The target was a THIF-type NAD/FAD binding fold domain-containing protein from Petrosaviidae, with this sequence: MGGGGGAEEELTAQETALYDRQIRVWGVDAQKRLSKAHVLVCGMNGTTTEFCKNIVLAGVGSLSLMDDHLVTEDDLNANFLIPHDESIYGGRSRAEVCCESLKDFNPMVRVAVEKGEPSLVFFIGLGVRIRST

The starting design was a 76-residue minibinder: QGLKDLSEDELLLLFIALFSAKMRKKNPNYPGPFEGGPASDEDIEEFVEEAKEIAKRYGVDLSDDFIDKLRRFLRQ

Here is the predicted structure of the unmutated complex.
């Protein structure tokens, strides 16, 4: 019996339905490659937060966020992932708050805070390495 | 570290995200390319030309197929 392709070959019916629009553009194989990507983003600013939202919506396998700076009032205007609610952001890092917001965009993507050394621990295996500008 | 290190799939996502950022600066109500935000053909073609220039600056040629995928996705 055709050895059933690789163990990770097929998108589920749920994934196929969720990503239907983009699959019509770049195909199932490209979508499968994206679903295996592990992305690390260092630094939560306006540009990187927009990038994070889009790759989560695209359905990458996982997204790790590294930014231990505590949220400030300046971040509220610059970072759309941070709710304007101090009970949510107060005393928390930008990565922690952004991580919670990003989980709502696509439940299929694993989003987590990374607390390791940014220069030592993570390179994106199939994705891009992103540093904050 | 540069654009050359990205697969074509990753590069496509990067440009889609850059378009999203550009459009949101222009129109804060732009929902986003994955969220069905309409973008005019003028905005898309302007960005396609910008994307070609960015890629060229970093030593990357965008194939016609790549550009077609970018256009088709942003027009949705």

The site was mostly helical. The target's W26, L34, F51, I55 and A58 offered a hydrophobic surface, bordered by the charged R21, R33, E50 and K53. The binder laid its first helix along this surface, reached the target's L57 with the loop that follows, and set its third helix against the target's Q22, V25 and W26. Every structure and binding effect described here was a computational prediction, not a measurement.

## Mutant 1: E35Q

Placed in the starting design, E35Q was predicted to be unfavorable to binding. This binder loop glutamate had formed a salt bridge with the target's K53 and rested on L57. Glutamine kept the L57 contact but offered K53 only a hydrogen bond. The binder's F34 also lost a backbone hydrogen bond to target R21, and its R72 stopped packing against target V25, so the cost may not have come from charge alone.

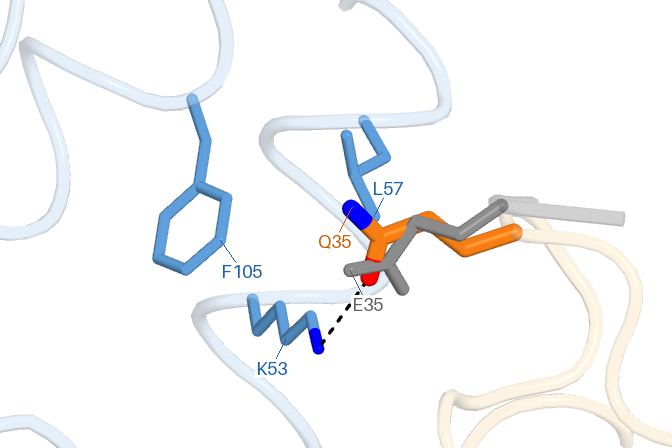
E35Q near target K53 and L57, with the old side chain in gray, the new one in orange and target residues in blue. The close-ups each come from a single predicted structure, whose polar contacts are dashed; some don't hold up in repeat predictions, and the text doesn't count them.

## Mutant 2: R24K

Tighter binding was computed for R24K, in the binder's first helix. Like arginine, lysine leaned on the target's E50 and formed a salt bridge with it, while lying close to the like-charged K53. The binder's E35 gained packing against K53. Perhaps the slimmer lysine suited this charged cluster, though its own contacts did not explain the gain. This mutant became the current lead.

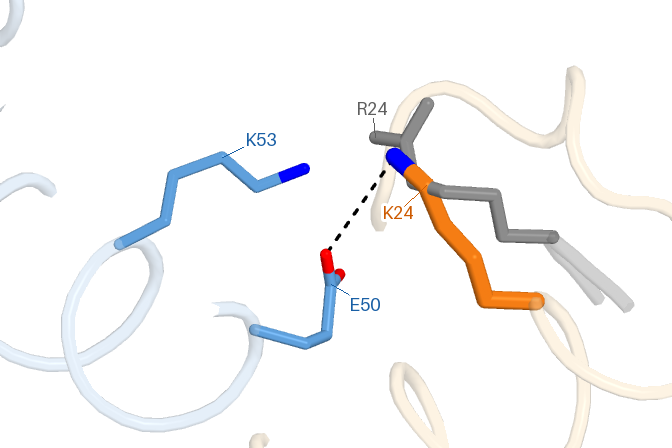
R24K in the binder, beside target E50 and K53.

## Mutant 3: L13F

Relative to the current lead, L13F was predicted to bind far worse. This first-helix leucine had nestled among the target's L34, I55 and A58. Phenylalanine reached F51 but gave up I55, while the binder's D9 and E35 lost their packing on target L34 and K53, respectively. The rigid ring seemed a poor match for a space that a branched side chain had filled.

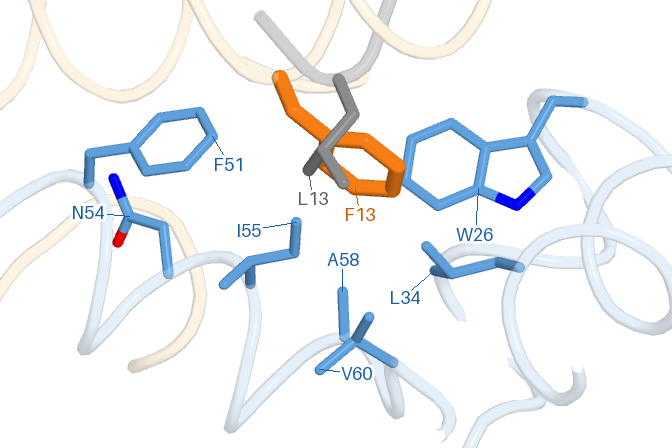
L13F among target L34, F51, I55 and A58.

## Mutant 4: F34E

For F34E, the prediction was greatly weakened binding. From the binder's loop, the phenylalanine had touched the target's Q22, W26, N54, L57 and A58. With glutamate, no reliable complex emerged. Replacing the ring with a carboxylate presumably removed an anchor and put a charge where water could not easily stabilize it.

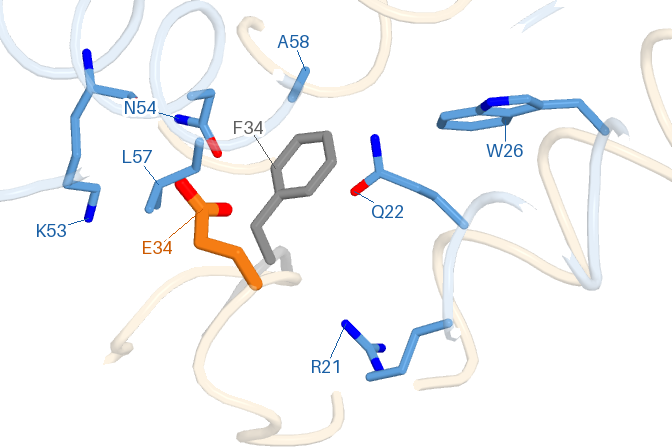
F34E laid onto the earlier design's pose, near target Q22, W26, N54, L57 and A58.

## Mutant 5: I16M

Introducing I16M sharply lowered the predicted affinity. The isoleucine, in the binder's first helix, had lain against the target's W26, and the methionine mutant could not be placed with confidence. Both residues are hydrophobic, so the compact, branched shape of isoleucine was probably what mattered.

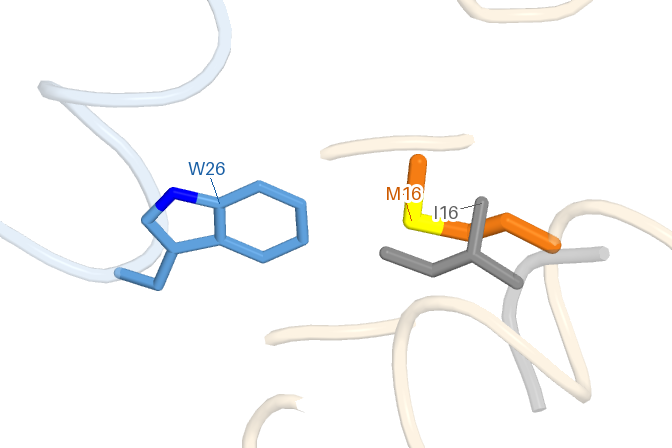
I16M next to target W26.

## Mutant 6: L12I

The L12I mutant was expected to associate less readily than the current lead. One helical turn from the binder's I16, both leucine and isoleucine touched the target's W26, so the contacts left the loss unexplained. Isoleucine branches closer to the backbone and may have sat less comfortably in the helix.

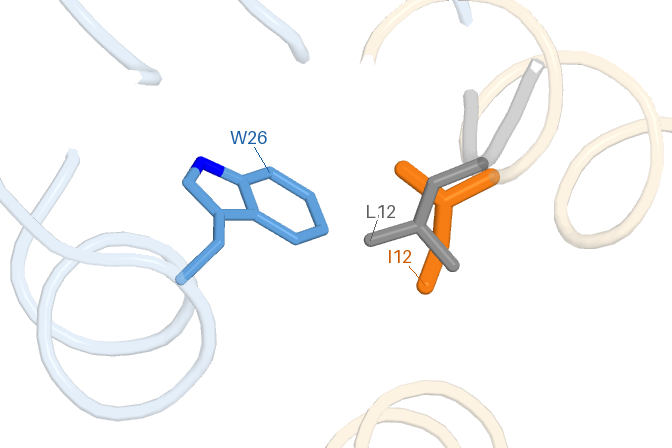
L12I next to target W26.

## Mutant 7: E35W

In the model, E35W appeared unfavorable to binding. Tryptophan kept the loop's packing against target K53 and L57 and added F105, while the binder's L6 picked up target I130. However, the salt bridge to K53 was gone, and the binder's F34 no longer touched target W26. The added hydrophobic contact apparently did not repay those losses.

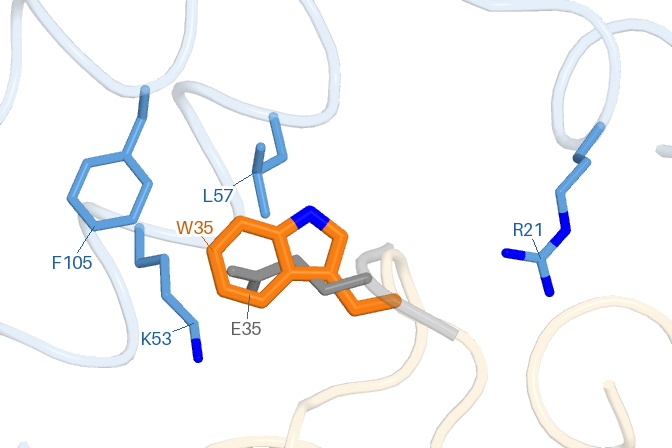
E35W with target K53, L57 and F105.

## Mutant 8: F73L

Much weaker binding was computed for F73L. In the binder's third helix, leucine met the same target residues as phenylalanine, Q22, V25 and W26, but the binder shifted. Its L13 traded target A58 for W26, its I16 left W26, and its S20 lost a hydrogen bond to target N54, although its Q76 gained a backbone hydrogen bond to target R21. The larger ring had probably helped hold the whole binder in register.

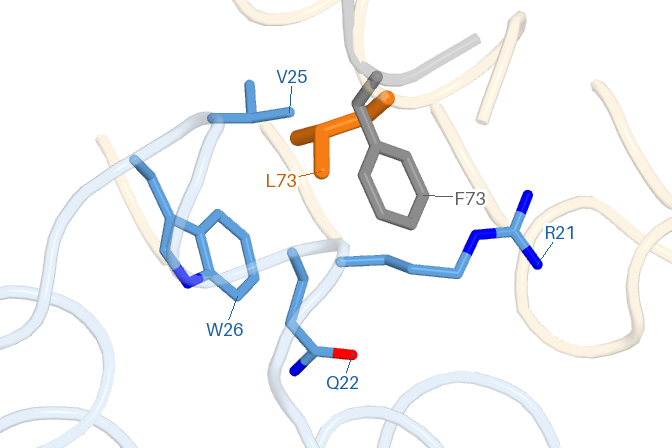
F73L against target Q22, V25 and W26.

## Mutant 9: L14R

The L14R mutant was expected to bind far worse than the current lead. This first-helix leucine had covered the target's F51, and arginine left no dependable model of the complex. A likely reason was the cost of pressing a charged group into a hydrophobic patch.

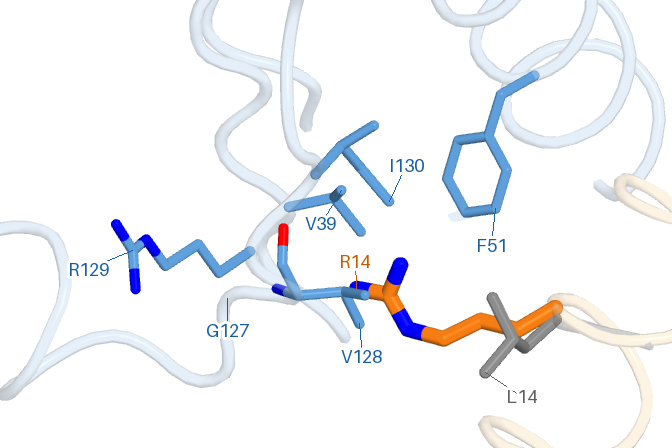
L14R laid onto the earlier design's pose, near target V39, F51, R129 and I130.

## Mutant 10: G32H

With G32H, predicted binding fell steeply. The binder's loop glycine had made no lasting contact, whereas histidine pressed against target K53 and N54 and hydrogen-bonded to N54. Meanwhile the binder's K24 lost its salt bridge to target E50 and moved away from K53, and its E35 stopped packing on K53. The new ring may have crowded this cluster, or the loop may have needed glycine's backbone freedom.

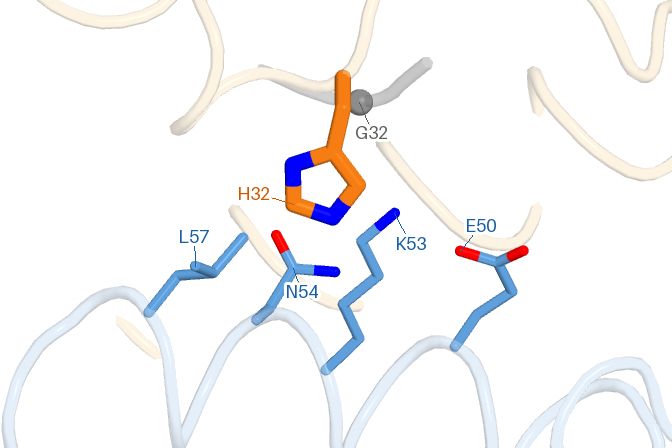
G32H beside target E50, K53 and N54.

## Mutant 11: A17W

Introducing A17W greatly reduced the modelled affinity. Alanine had sat directly against the target's F51, and tryptophan yielded no convincing bound arrangement. The first helix probably ran too close to the target here to admit an indole ring.

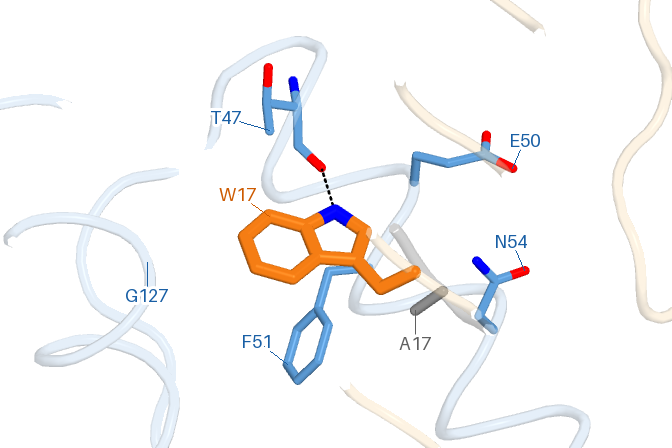
A17W near target T47, E50, F51 and N54.

## Mutant 12: R72K

The R72K mutant was predicted to associate about as readily as the current lead, and was not carried forward. Both third-helix side chains lay on the target's V25, and the hydrogen bond simply moved from the backbone of target V25 to that of target R24. Either long, basic residue seemed able to do this job.

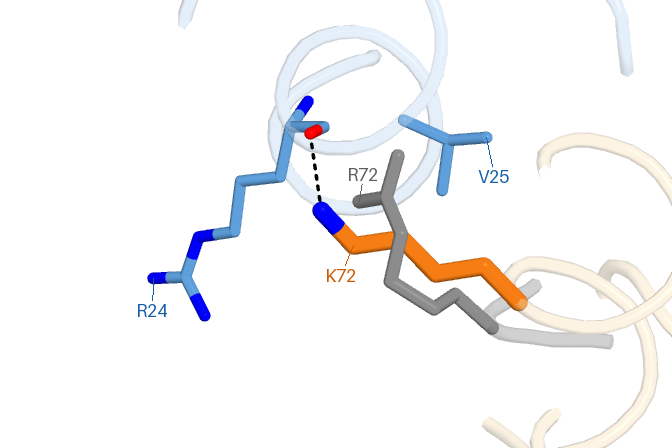
R72K beside target R24 and V25.

## Mutant 13: E35A

The E35A substitution appeared, by prediction, highly unfavorable to binding. Alanine lost both the salt bridge to target K53 and the packing on K53 and L57, and only grazed R21. Glutamine and tryptophan had retained some of those contacts and cost less, which suggested that reach mattered at this loop position.

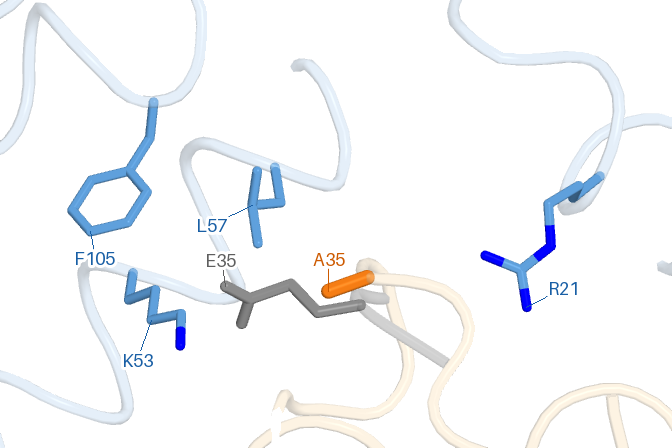
E35A with target R21, K53 and L57.

## Mutant 14: S20T

Far weaker binding was computed for S20T. From the first helix, serine had hydrogen-bonded to both E50 and N54 of the target. Threonine kept only the N54 bond, and the binder's E35 lost its packing on target K53. The extra methyl group may have kept the hydroxyl from serving both partners.

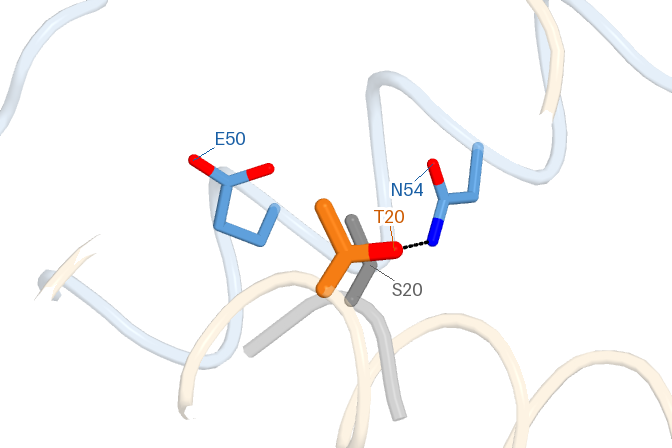
S20T with target E50 and N54.

## Mutant 15: Q1E

Compared with the current lead, Q1E was predicted to bind worse. The binder's N-terminal glutamine had only brushed the target's F122, and glutamate made no persistent contact. So small a change in contacts did not readily account for the result.

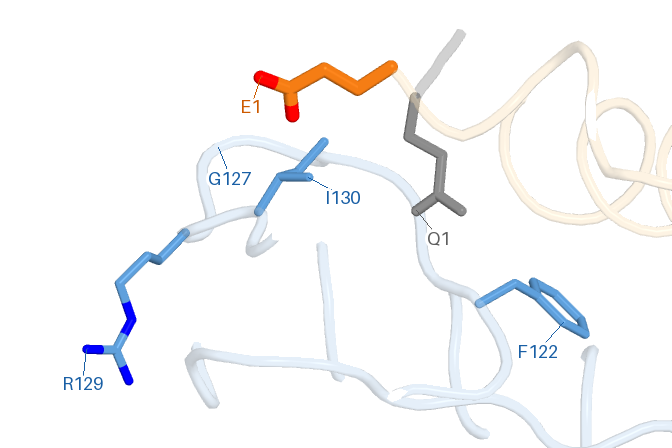
Q1E near target F122, R129 and I130.

## Mutant 16: I16F

For I16F, the prediction was a large loss of binding. Phenylalanine still touched the target's W26, but the binder's F73 no longer did. The binder also lost hydrogen bonds from S20 to target N54 and from Q76 to the backbone of target R21. Together with the methionine result, this pointed to a space that fitted isoleucine and resisted longer side chains.

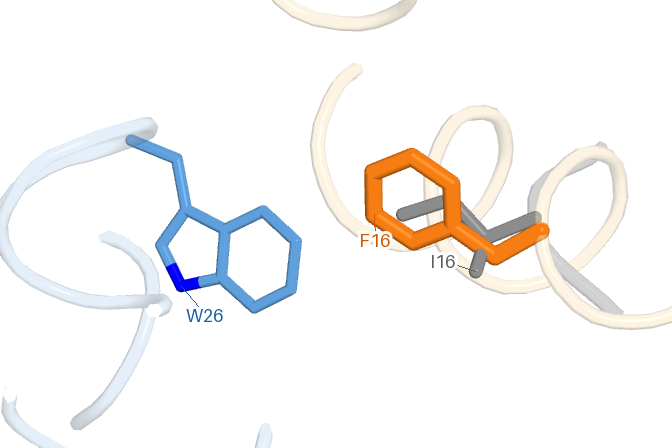
I16F next to target W26.

## Mutant 17: L14Y

Introducing L14Y raised the predicted affinity. Tyrosine preserved leucine's contact with the target's F51 and extended to I124, on a target strand. Unlike the arginine tried here, it added length with an uncharged ring, which plausibly covered more of the hydrophobic patch. This mutant, which also carried R24K, became the current lead.

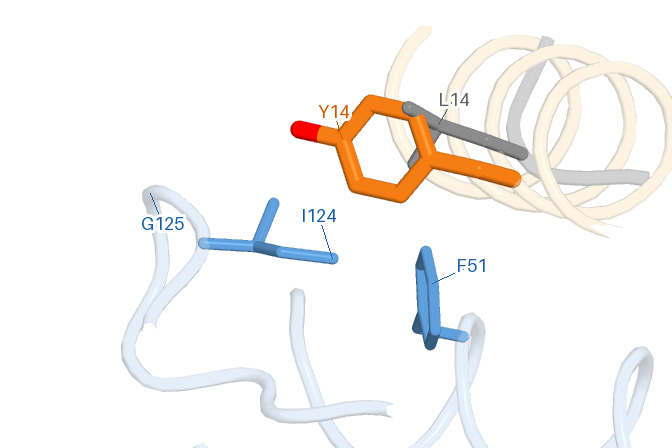
L14Y with target F51, I124 and G125.

## Mutant 18: Y58N

The Y58N mutant was expected to associate about as readily as the current lead. Neither residue at this position in the binder's second helix made sustained contact with the target, consistent with the neutral result. The lead kept its tyrosine.

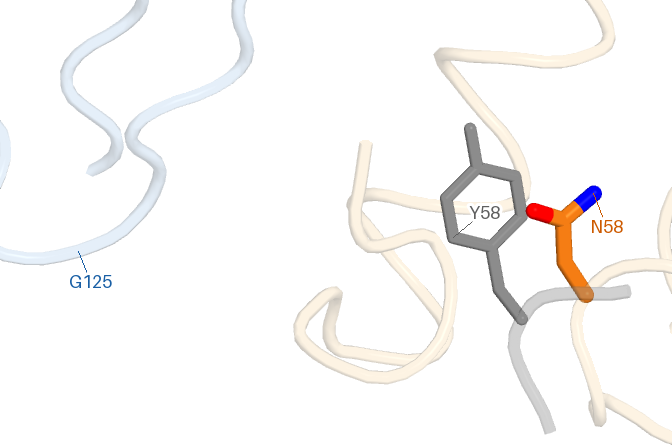
Y58N with target G125.

## Mutant 19: E35Q

Placed in the current lead, E35Q seemed inconsequential for predicted binding and was not kept. As before, glutamine exchanged the salt bridge with target K53 for a hydrogen bond and stayed on L57. It also gave up packing on K53, but this time no contacts were lost elsewhere. With R24K and L14Y present, the negative charge appeared dispensable.

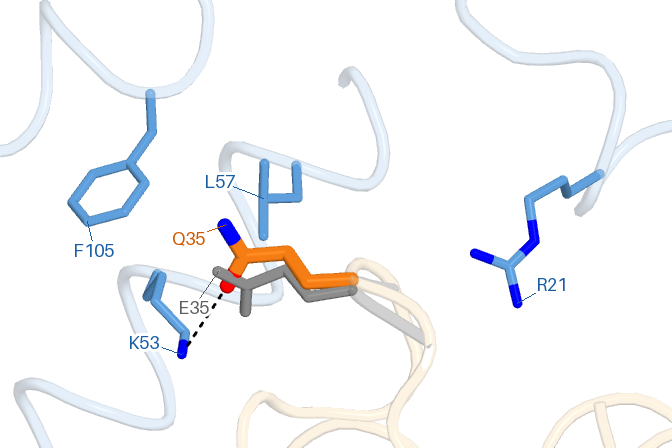
E35Q with target R21, K53 and L57.

## What the predictions favored

The best design combined R24K and L14Y, gave a confidently modelled interface, and was predicted to bind far better than the start: QGLKDLSEDELLLYFIALFSAKMKKKNPNYPGPFEGGPASDEDIEEFVEEAKEIAKRYGVDLSDDFIDKLRRFLRQ

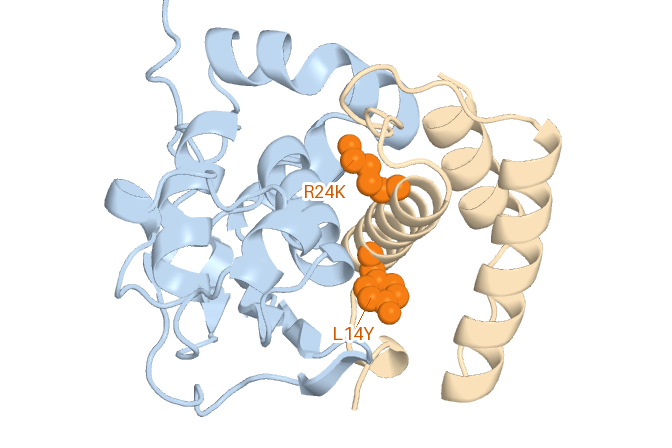
The final complex, with the target in pale blue, the binder in pale orange and the substituted side chains, Y14 and K24, as orange spheres.

The predictions favored closely fitted hydrophobic side chains along the binder's first helix: L12 and I16 against target W26, L13 among target L34, I55 and A58, and a small A17 against target F51. Position 14 had room for more, with tyrosine spanning target F51 and I124. The binder's aromatic F34 and F73 appeared to secure the loop and third helix around target Q22 and W26.

At the polar edge, they favored a binder with serine at 20 to bridge target E50 and N54, lysine at 24 beside target E50, and glycine at 32. Position 35 needed enough reach for target K53 and L57, best supplied by glutamate, though glutamine served in the final background. Position 72 accepted either basic residue, and position 58 tolerated asparagine.

The changes to avoid in the binder were charge at the hydrophobic positions 14 and 34, added bulk at 13, 16, 17, 20 or 32, and shortened side chains at 35 or 73. Even a conservative substitution could be costly in these models, and a new contact was a poor bargain when it came with the loss of existing ones.